# Design review of a minibinder against a Sphingomonas LytTR regulator

Arginine dominated the binding site on this LytTR family transcriptional regulator from an unclassified Sphingomonas, appearing on its loops, its strands and a helix. The 94-residue starting binder faced the site mainly with three strands and nearby loops, rich in acidic side chains.

Target sequence: MSGFSQSDSIWVHAHGRYRRVSCGDLDWIEAERDYVRLHTPGGSFLHHETMASIEARIGATAFRRVHRSAIVRWDRASEVRRNPDGALTVITGGGAEVRVGRSYARGLLDELASRAPFAA

Starting binder: SEIEELVKELNKELKDVDVDYDDKDLELYVYYEEGGEPRMKSYDFYSPKDREKFFEFIKEQEKKNPGKTIEIAKELAEKIEKKAREREKELLNQ

Computed backbone of the complex, before any changes:
């Protein structure tokens, strides 16, 4: 495990050209059928890759899959909110509100409990 | 299942929109195009707010292409919502 590294950028092919998108700029990633949409402060980019493939490639150090169709930049997320209906919402560093899939909620809550033992 | 049959019926009525059902989290996914780009919305059927948003989406589709989409969507939503209530009851009766 320690010998593996994750990609630091993603080459997106669209509109007849290739564009490099830095993983450091990624705020969150959204699945849209056969594509993912890479959300950055500078805009969003459609990229042809599966959620499973891109998840493996960017790794779990800074990113966390929170929904069947969403991965968030976890190390810069600003808030996890419990909605009135009981679902969780992650507020990304860029201010996006990303709903947590119900089957993903337990793992997220367990991690939060281990990282935030006491509030001031 | 009755839910999967209704999803198939709904997809036959919709134009340029595809609906997929996720039984694990009781969600409906709708796939469409906007400005020539693929788009997706998801609706969590444990959430009253998301159920209302799903019907708003369906009403927009019916307005564009009149048919039976509202009727089918009502029956579909009722069955998914019933399943959500049943799963919530099972968790409380542990």
């Amino acid at each position: 495990m320690s010998g593996f590294s994750q990609s630091d950028s993603i080459w997106v092919h669209a509109h007849g050209r290739y564009r490099r998108v830095s993983c450091g700029d990624l705020d969150w990633i959204e699945a849209e059928r056969d594509y993912v949409r890479l959300h950055t402060p500078g805009g969003s980019f459609l990229h042809h890759e599966t959620m499973a493939s891109i998840e493996a490639r960017i790794g779990a150090t800074a990113f966390r899959r929170v929904h069947r169709s969403a991965i968030v930049r976890w190390d810069r997320a600003s808030e996890v909110r419990r909605n009135p209906d009981g679902a969780l919402t992650v507020i990304t560093g860029g201010g996006a509100e990303v709903r947590v899939g119900r089957s993903y909620a337990r793992g997220l809550l367990d991690e939060l409990a281990s990282r935030a033992p006491f509030a001031a | 299942s009755e839910i999967e049959e209704l999803v198939k019926e709904l997809n036959k009525e919709l134009k340029d929109v595809d609906v997929d059902y996720d039984d694990k989290d009781l969600e409906l996914y709708v796939y469409y195009e906007e400005g020539g780009e693929p788009r997706m919305k998801s609706y969590d059927f444990y959430s009253p707010k998301d159920r209302e948003k799903f019907f708003e989406f369906i009403k927009e589709q019916e307005k564009k292409n009149p048919g039976k989409t509202i009727e089918i969507a009502k029956e579909l939503a009722e069955k998914i919502e019933k399943k959500a209530r049943e799963r919530e009851k099972e968790l409380l009766n542990q």

All structures and binding changes came from a computational model, not from measurement. Each variant was compared with the reference, the best design up to that point.

1. Asp25Glu lengthened a binder loop residue that lay against target Arg102 and Ser103, hydrogen bonding to their backbone and to the serine side chain. Predicted affinity fell. The model could not place this variant reliably, but the backbone bonds may have needed the shorter reach of aspartate.

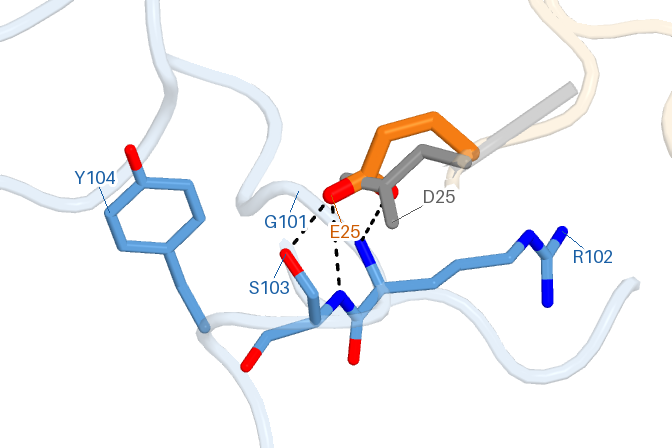
Asp25Glu beside target Gly101, Arg102, Ser103 and Tyr104, with the old side chain gray, the new one orange and target residues blue. Each close-up shows one of several predicted models, with close polar atoms joined by dashes; the text goes by what most predictions agree on, which may be fewer bonds.

2. Asp18Met/Tyr29Trp replaced a first-strand acid paired with target Arg33 and a second-strand ring resting on target His67 and Arg68. The modelled interface deteriorated sharply, and no dependable binding arrangement emerged. Lost charge, added bulk or both could have been responsible.

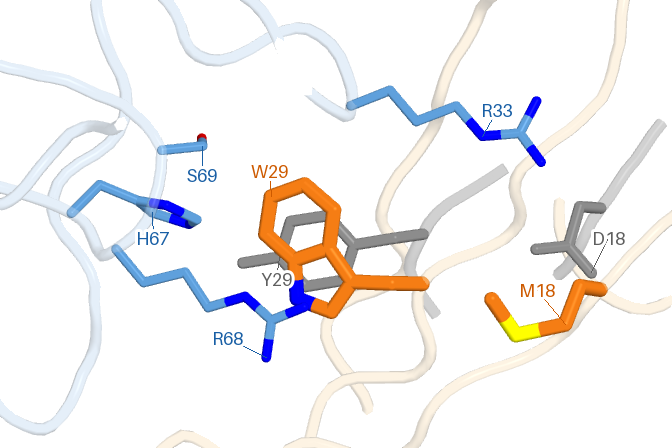
Asp18Met/Tyr29Trp with target Arg33, His67, Arg68 and Ser69.

3. Asp18Glu added a methylene to the acid paired with target Arg33. Predicted affinity rose, and this variant became the reference. The salt bridge persisted, perhaps with better geometry. The contacts alone did not explain the gain, since binder Pro38, Met40 and Asp50 lost interactions with target Arg37, Glu32 and Arg99, respectively.

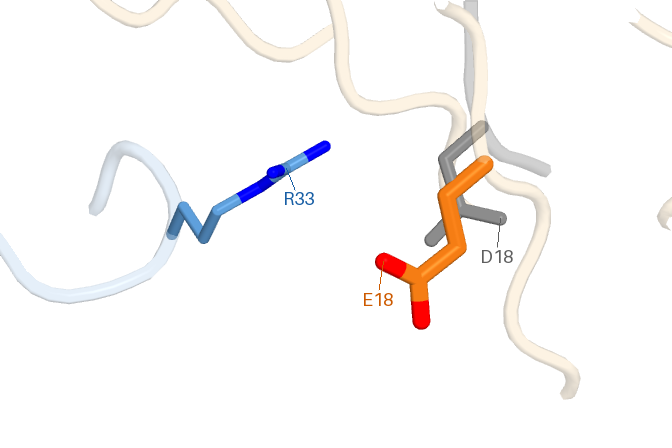
Asp18Glu beside target Arg33.

4. Glu37Arg reversed the charge of a third-strand residue that formed a salt bridge with the target's Arg37. The swap was predicted to be strongly deleterious. The new arginine only grazed target His15 and Leu46, and binder Pro38 came away from that leucine. Trading an ion pair for like charges probably caused the loss.

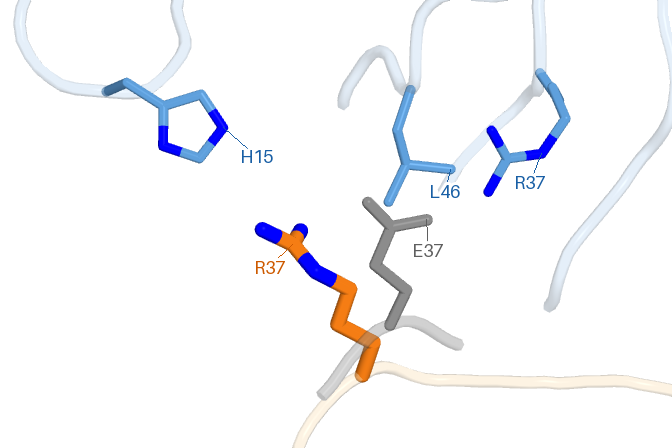
Glu37Arg with target His15, Arg37 and Leu46.

5. Glu18Phe/Tyr31Arg altered two binder neighbours of target Arg33. The glutamate paired with its charge, while the tyrosine lay against it, made a backbone hydrogen bond to it and also bonded to target Arg68. Predicted affinity dropped steeply. No trustworthy complex was obtained, though removing an acid and adding a cation plausibly suited these arginines poorly.

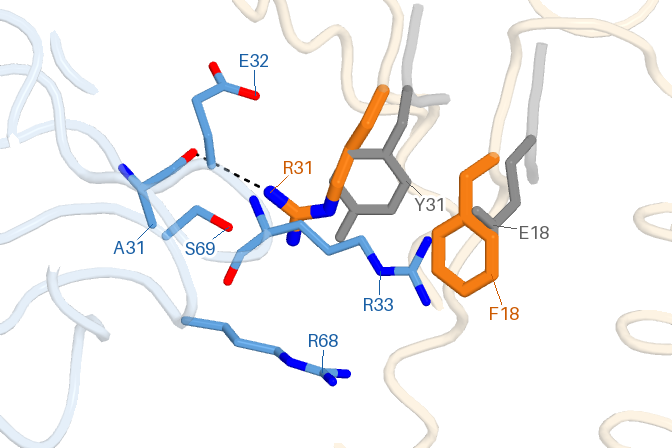
Glu18Phe/Tyr31Arg with target Ala31, Glu32, Arg33, Arg68 and Ser69.

6. Tyr29Met put a flexible, nonpolar chain in place of the ring on target His67 and Arg68. The swap was predicted to be roughly neutral, so the reference kept tyrosine. Methionine covered the same residues, suggesting that an aromatic ring was dispensable. Elsewhere, binder Tyr31 lost its hydrogen bond to target Arg68, while binder Pro38 regained its backbone bond to target Arg37.

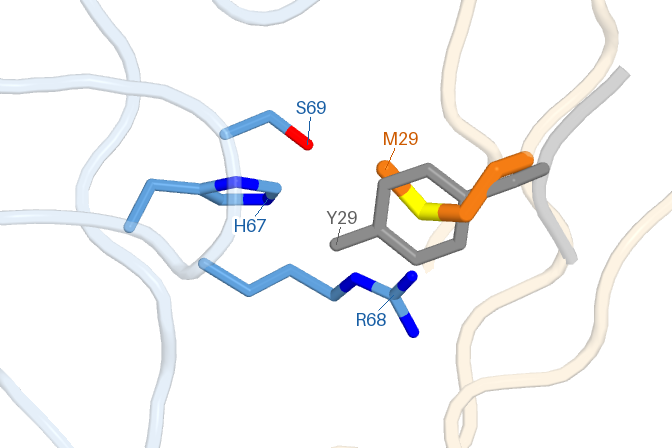
Tyr29Met beside target His67, Arg68 and Ser69.

7. Met40Gln introduced an amide on the third strand, where methionine had only brushed target Ala31, Glu32 and Ser69. The modelled interface improved greatly, and the swap was carried forward. Glutamine settled against target Ala31 and Glu32, made a backbone hydrogen bond with Glu32, and bonded to Ser69 and the Arg33 backbone. It probably satisfied polar groups that methionine had left unpaired.

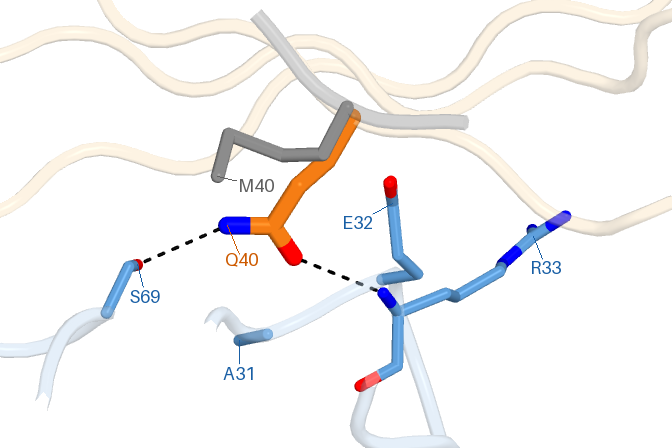
Met40Gln with target Ala31, Glu32, Arg33 and Ser69.

8. Tyr29Ser shrank the side chain covering target His67 and Arg68. A large fall in predicted affinity followed. Serine hydrogen bonded to Arg68, but that apparently could not replace the lost packing. Binder Glu37 and Pro38 also lost contact with target Leu46 and Tyr35, respectively.

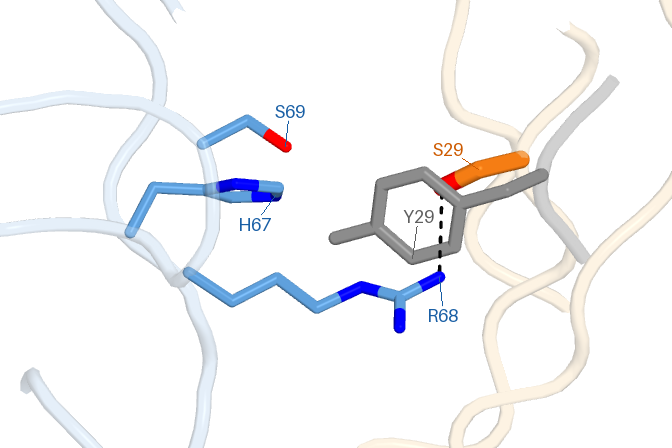
Tyr29Ser beside target His67, Arg68 and Ser69.

9. Glu27Gln neutralised a second-strand acid that hydrogen bonded to target His67 and formed a salt bridge with target Arg99. The modelled interface deteriorated severely, leaving the binder's placement uncertain. Because glutamine nearly matches glutamate in shape, the charge was probably what mattered.

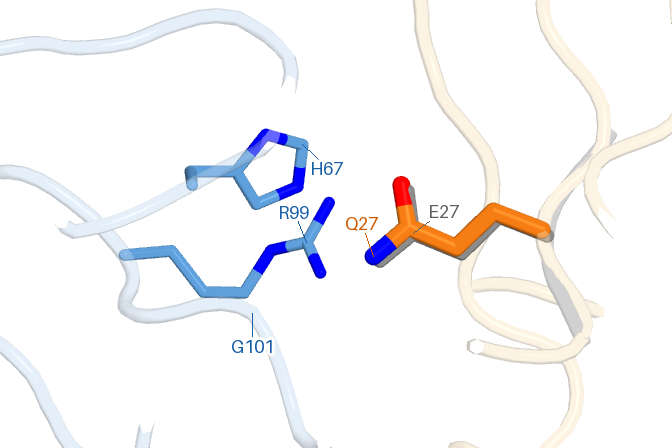
Glu27Gln, overlaid on the reference pose, with target His67, Arg99 and Gly101.

10. Glu37Tyr placed a ring where the binder's acid paired with target Arg37 and leaned on target Leu46. This was predicted to be deleterious. Tyrosine scarcely reached the leucine, and binder Gln40 lost its backbone bond to target Glu32. As with arginine at this position, the missing salt bridge was the likely cost.

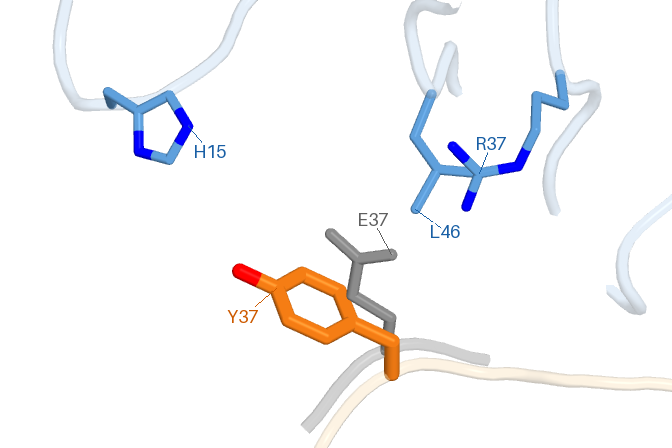
Glu37Tyr with target His15, Arg37 and Leu46.

11. Asp44Leu removed a third-strand carboxylate that bridged target Arg99 and Arg102 while sitting near the like charge of target Asp85. Predicted affinity fell sharply. Leucine made only glancing contact with target Ala87 and Arg99, and binder Tyr46 slipped off target Arg102. The salt bridges seemed to outweigh both relief from repulsion and new packing by nearby binder residues.

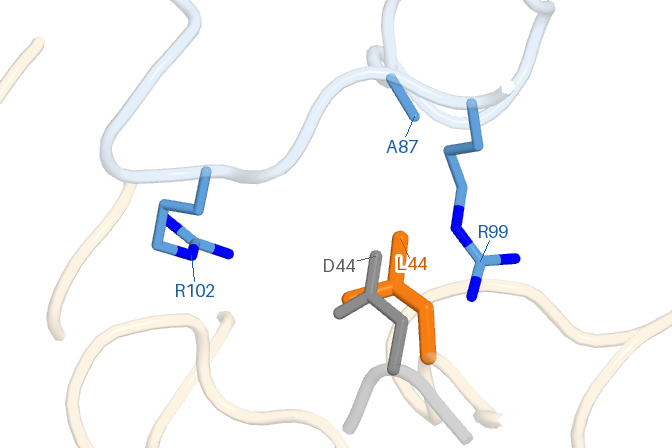
Asp44Leu with target Ala87, Arg99 and Arg102.

12. Asp20Glu/Tyr29Ile lengthened a first-strand acid paired with target Arg68 and replaced the ring on target His67 and Arg68 with a branched chain. Predicted affinity was essentially unchanged, and neither swap was kept. The salt bridge survived, and isoleucine still rested on Arg68, though not on His67. Both swaps may have been tolerated, or their effects may have cancelled.

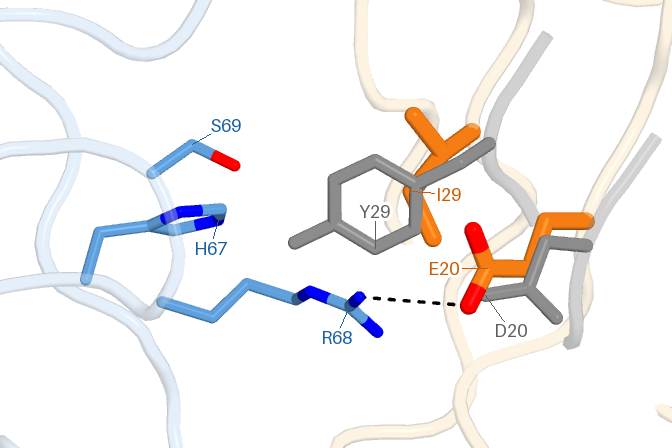
Asp20Glu/Tyr29Ile with target His67, Arg68 and Ser69.

13. Tyr29Glu brought a negative charge to the position lying over target His67 and Arg68. The modelled interface deteriorated greatly. Glutamate lay against Arg68, formed a salt bridge with it and bonded to target Ser69, but the His67 contact disappeared, as did the pairing of binder Glu18 with target Arg33. Nonpolar coverage appeared to be worth more here than another ion pair.

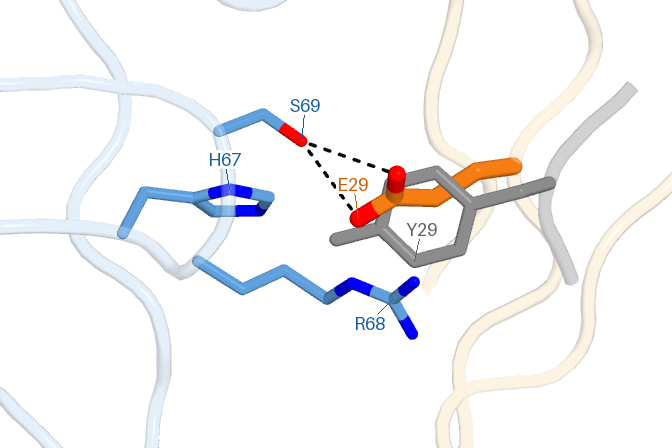
Tyr29Glu beside target His67, Arg68 and Ser69.

14. Pro38Lys/Gln40Ser replaced the proline resting on target Tyr35 and Leu46 and the glutamine bonded to target Glu32, Arg33 and Ser69. Together they were predicted to be highly deleterious. Both new side chains merely skimmed the target. Serine was probably too short and lysine a poor fit for the nonpolar patch, but their shares could not be separated.

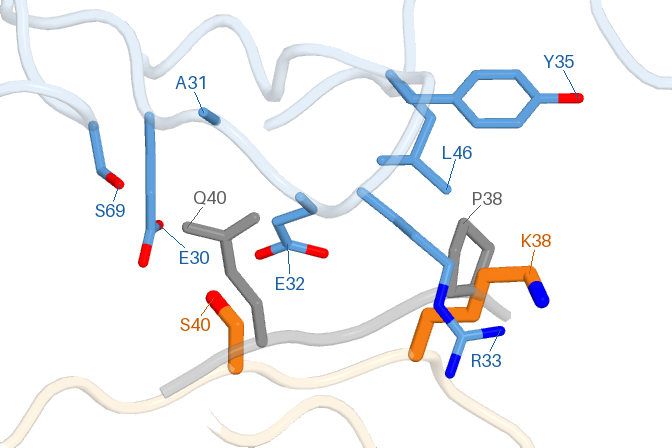
Pro38Lys/Gln40Ser with target residues including Glu32, Arg33, Tyr35, Leu46 and Ser69.

15. Tyr29Trp, this time alone, enlarged the ring on target His67 and Arg68. Predicted affinity fell a long way. Tryptophan kept those contacts and reached target Ser69, yet binder Asp25 lost its packing and hydrogen bond with target Arg102. The extra bulk may have shifted the binder and disturbed that loop anchor.

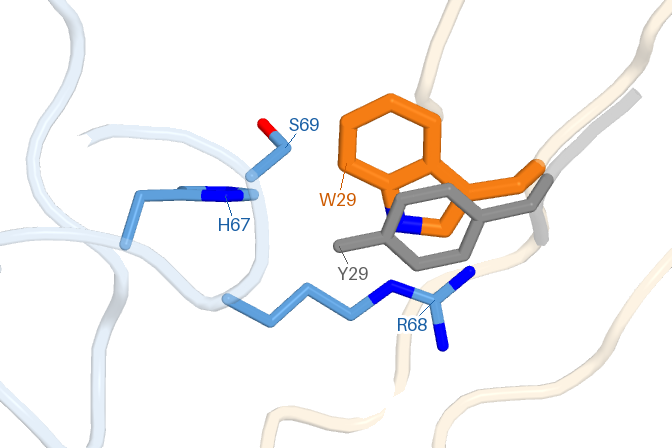
Tyr29Trp beside target His67, Arg68 and Ser69.

16. Ser42Asp/Ile70Leu changed a third-strand serine hydrogen bonded to target Arg99 and a helix residue with no persistent target contact. The modelled interface improved, and both swaps were kept. Aspartate lay against target His67 and bonded to target Ser69, with no salt bridge to Arg99, while leucine again made no lasting contact. The aspartate was the likelier contributor, although neither swap was tested alone.

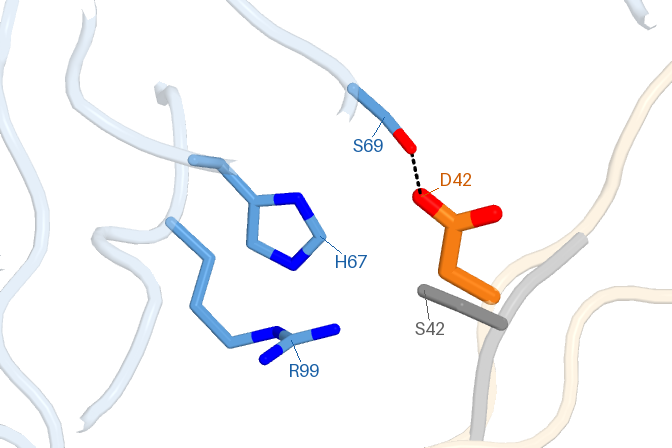
Ser42Asp with target His67, Ser69 and Arg99.

The best design overall carried Asp18Glu/Met40Gln/Ser42Asp/Ile70Leu. Its interface was confidently modelled, and its predicted affinity was far above that of the starting binder.

Final binder: SEIEELVKELNKELKDVEVDYDDKDLELYVYYEEGGEPRQKDYDFYSPKDREKFFEFIKEQEKKNPGKTLEIAKELAEKIEKKAREREKELLNQ

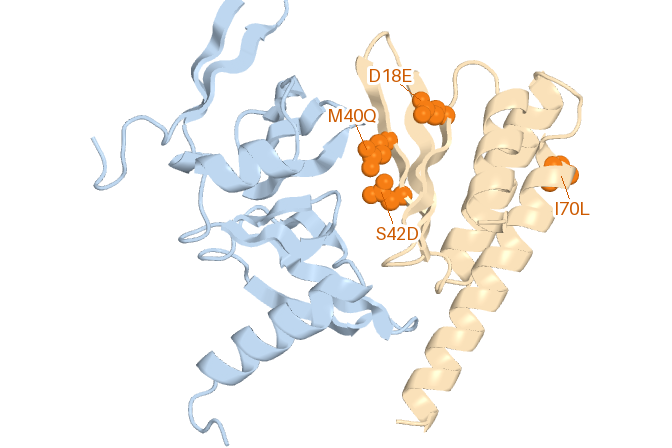
The final complex, with the target pale blue, the binder pale orange and the side chains that differ from the start as orange spheres.

Against this target, the predictions favored well-placed acids facing the arginines: binder Glu18 at target Arg33, Glu27 at Arg99, Glu37 at Arg37, and Asp44 between Arg99 and Arg102. An acid at binder position 20 paired with target Arg68, though its removal was never tested. Length mattered as well, with glutamate preferred at binder position 18 and aspartate at 25.

Elsewhere on the binder, the predictions strongly favored glutamine at 40, within hydrogen-bonding reach of the target's backbone and Ser69. Support for binder Asp42 and Pro38 came only from paired swaps. Binder position 29 suited tyrosine or a medium-sized nonpolar chain such as methionine. The changes to avoid, according to the model, were neutralising or reversing the salt-bridging acids and putting a tiny, acidic or oversized side chain at position 29.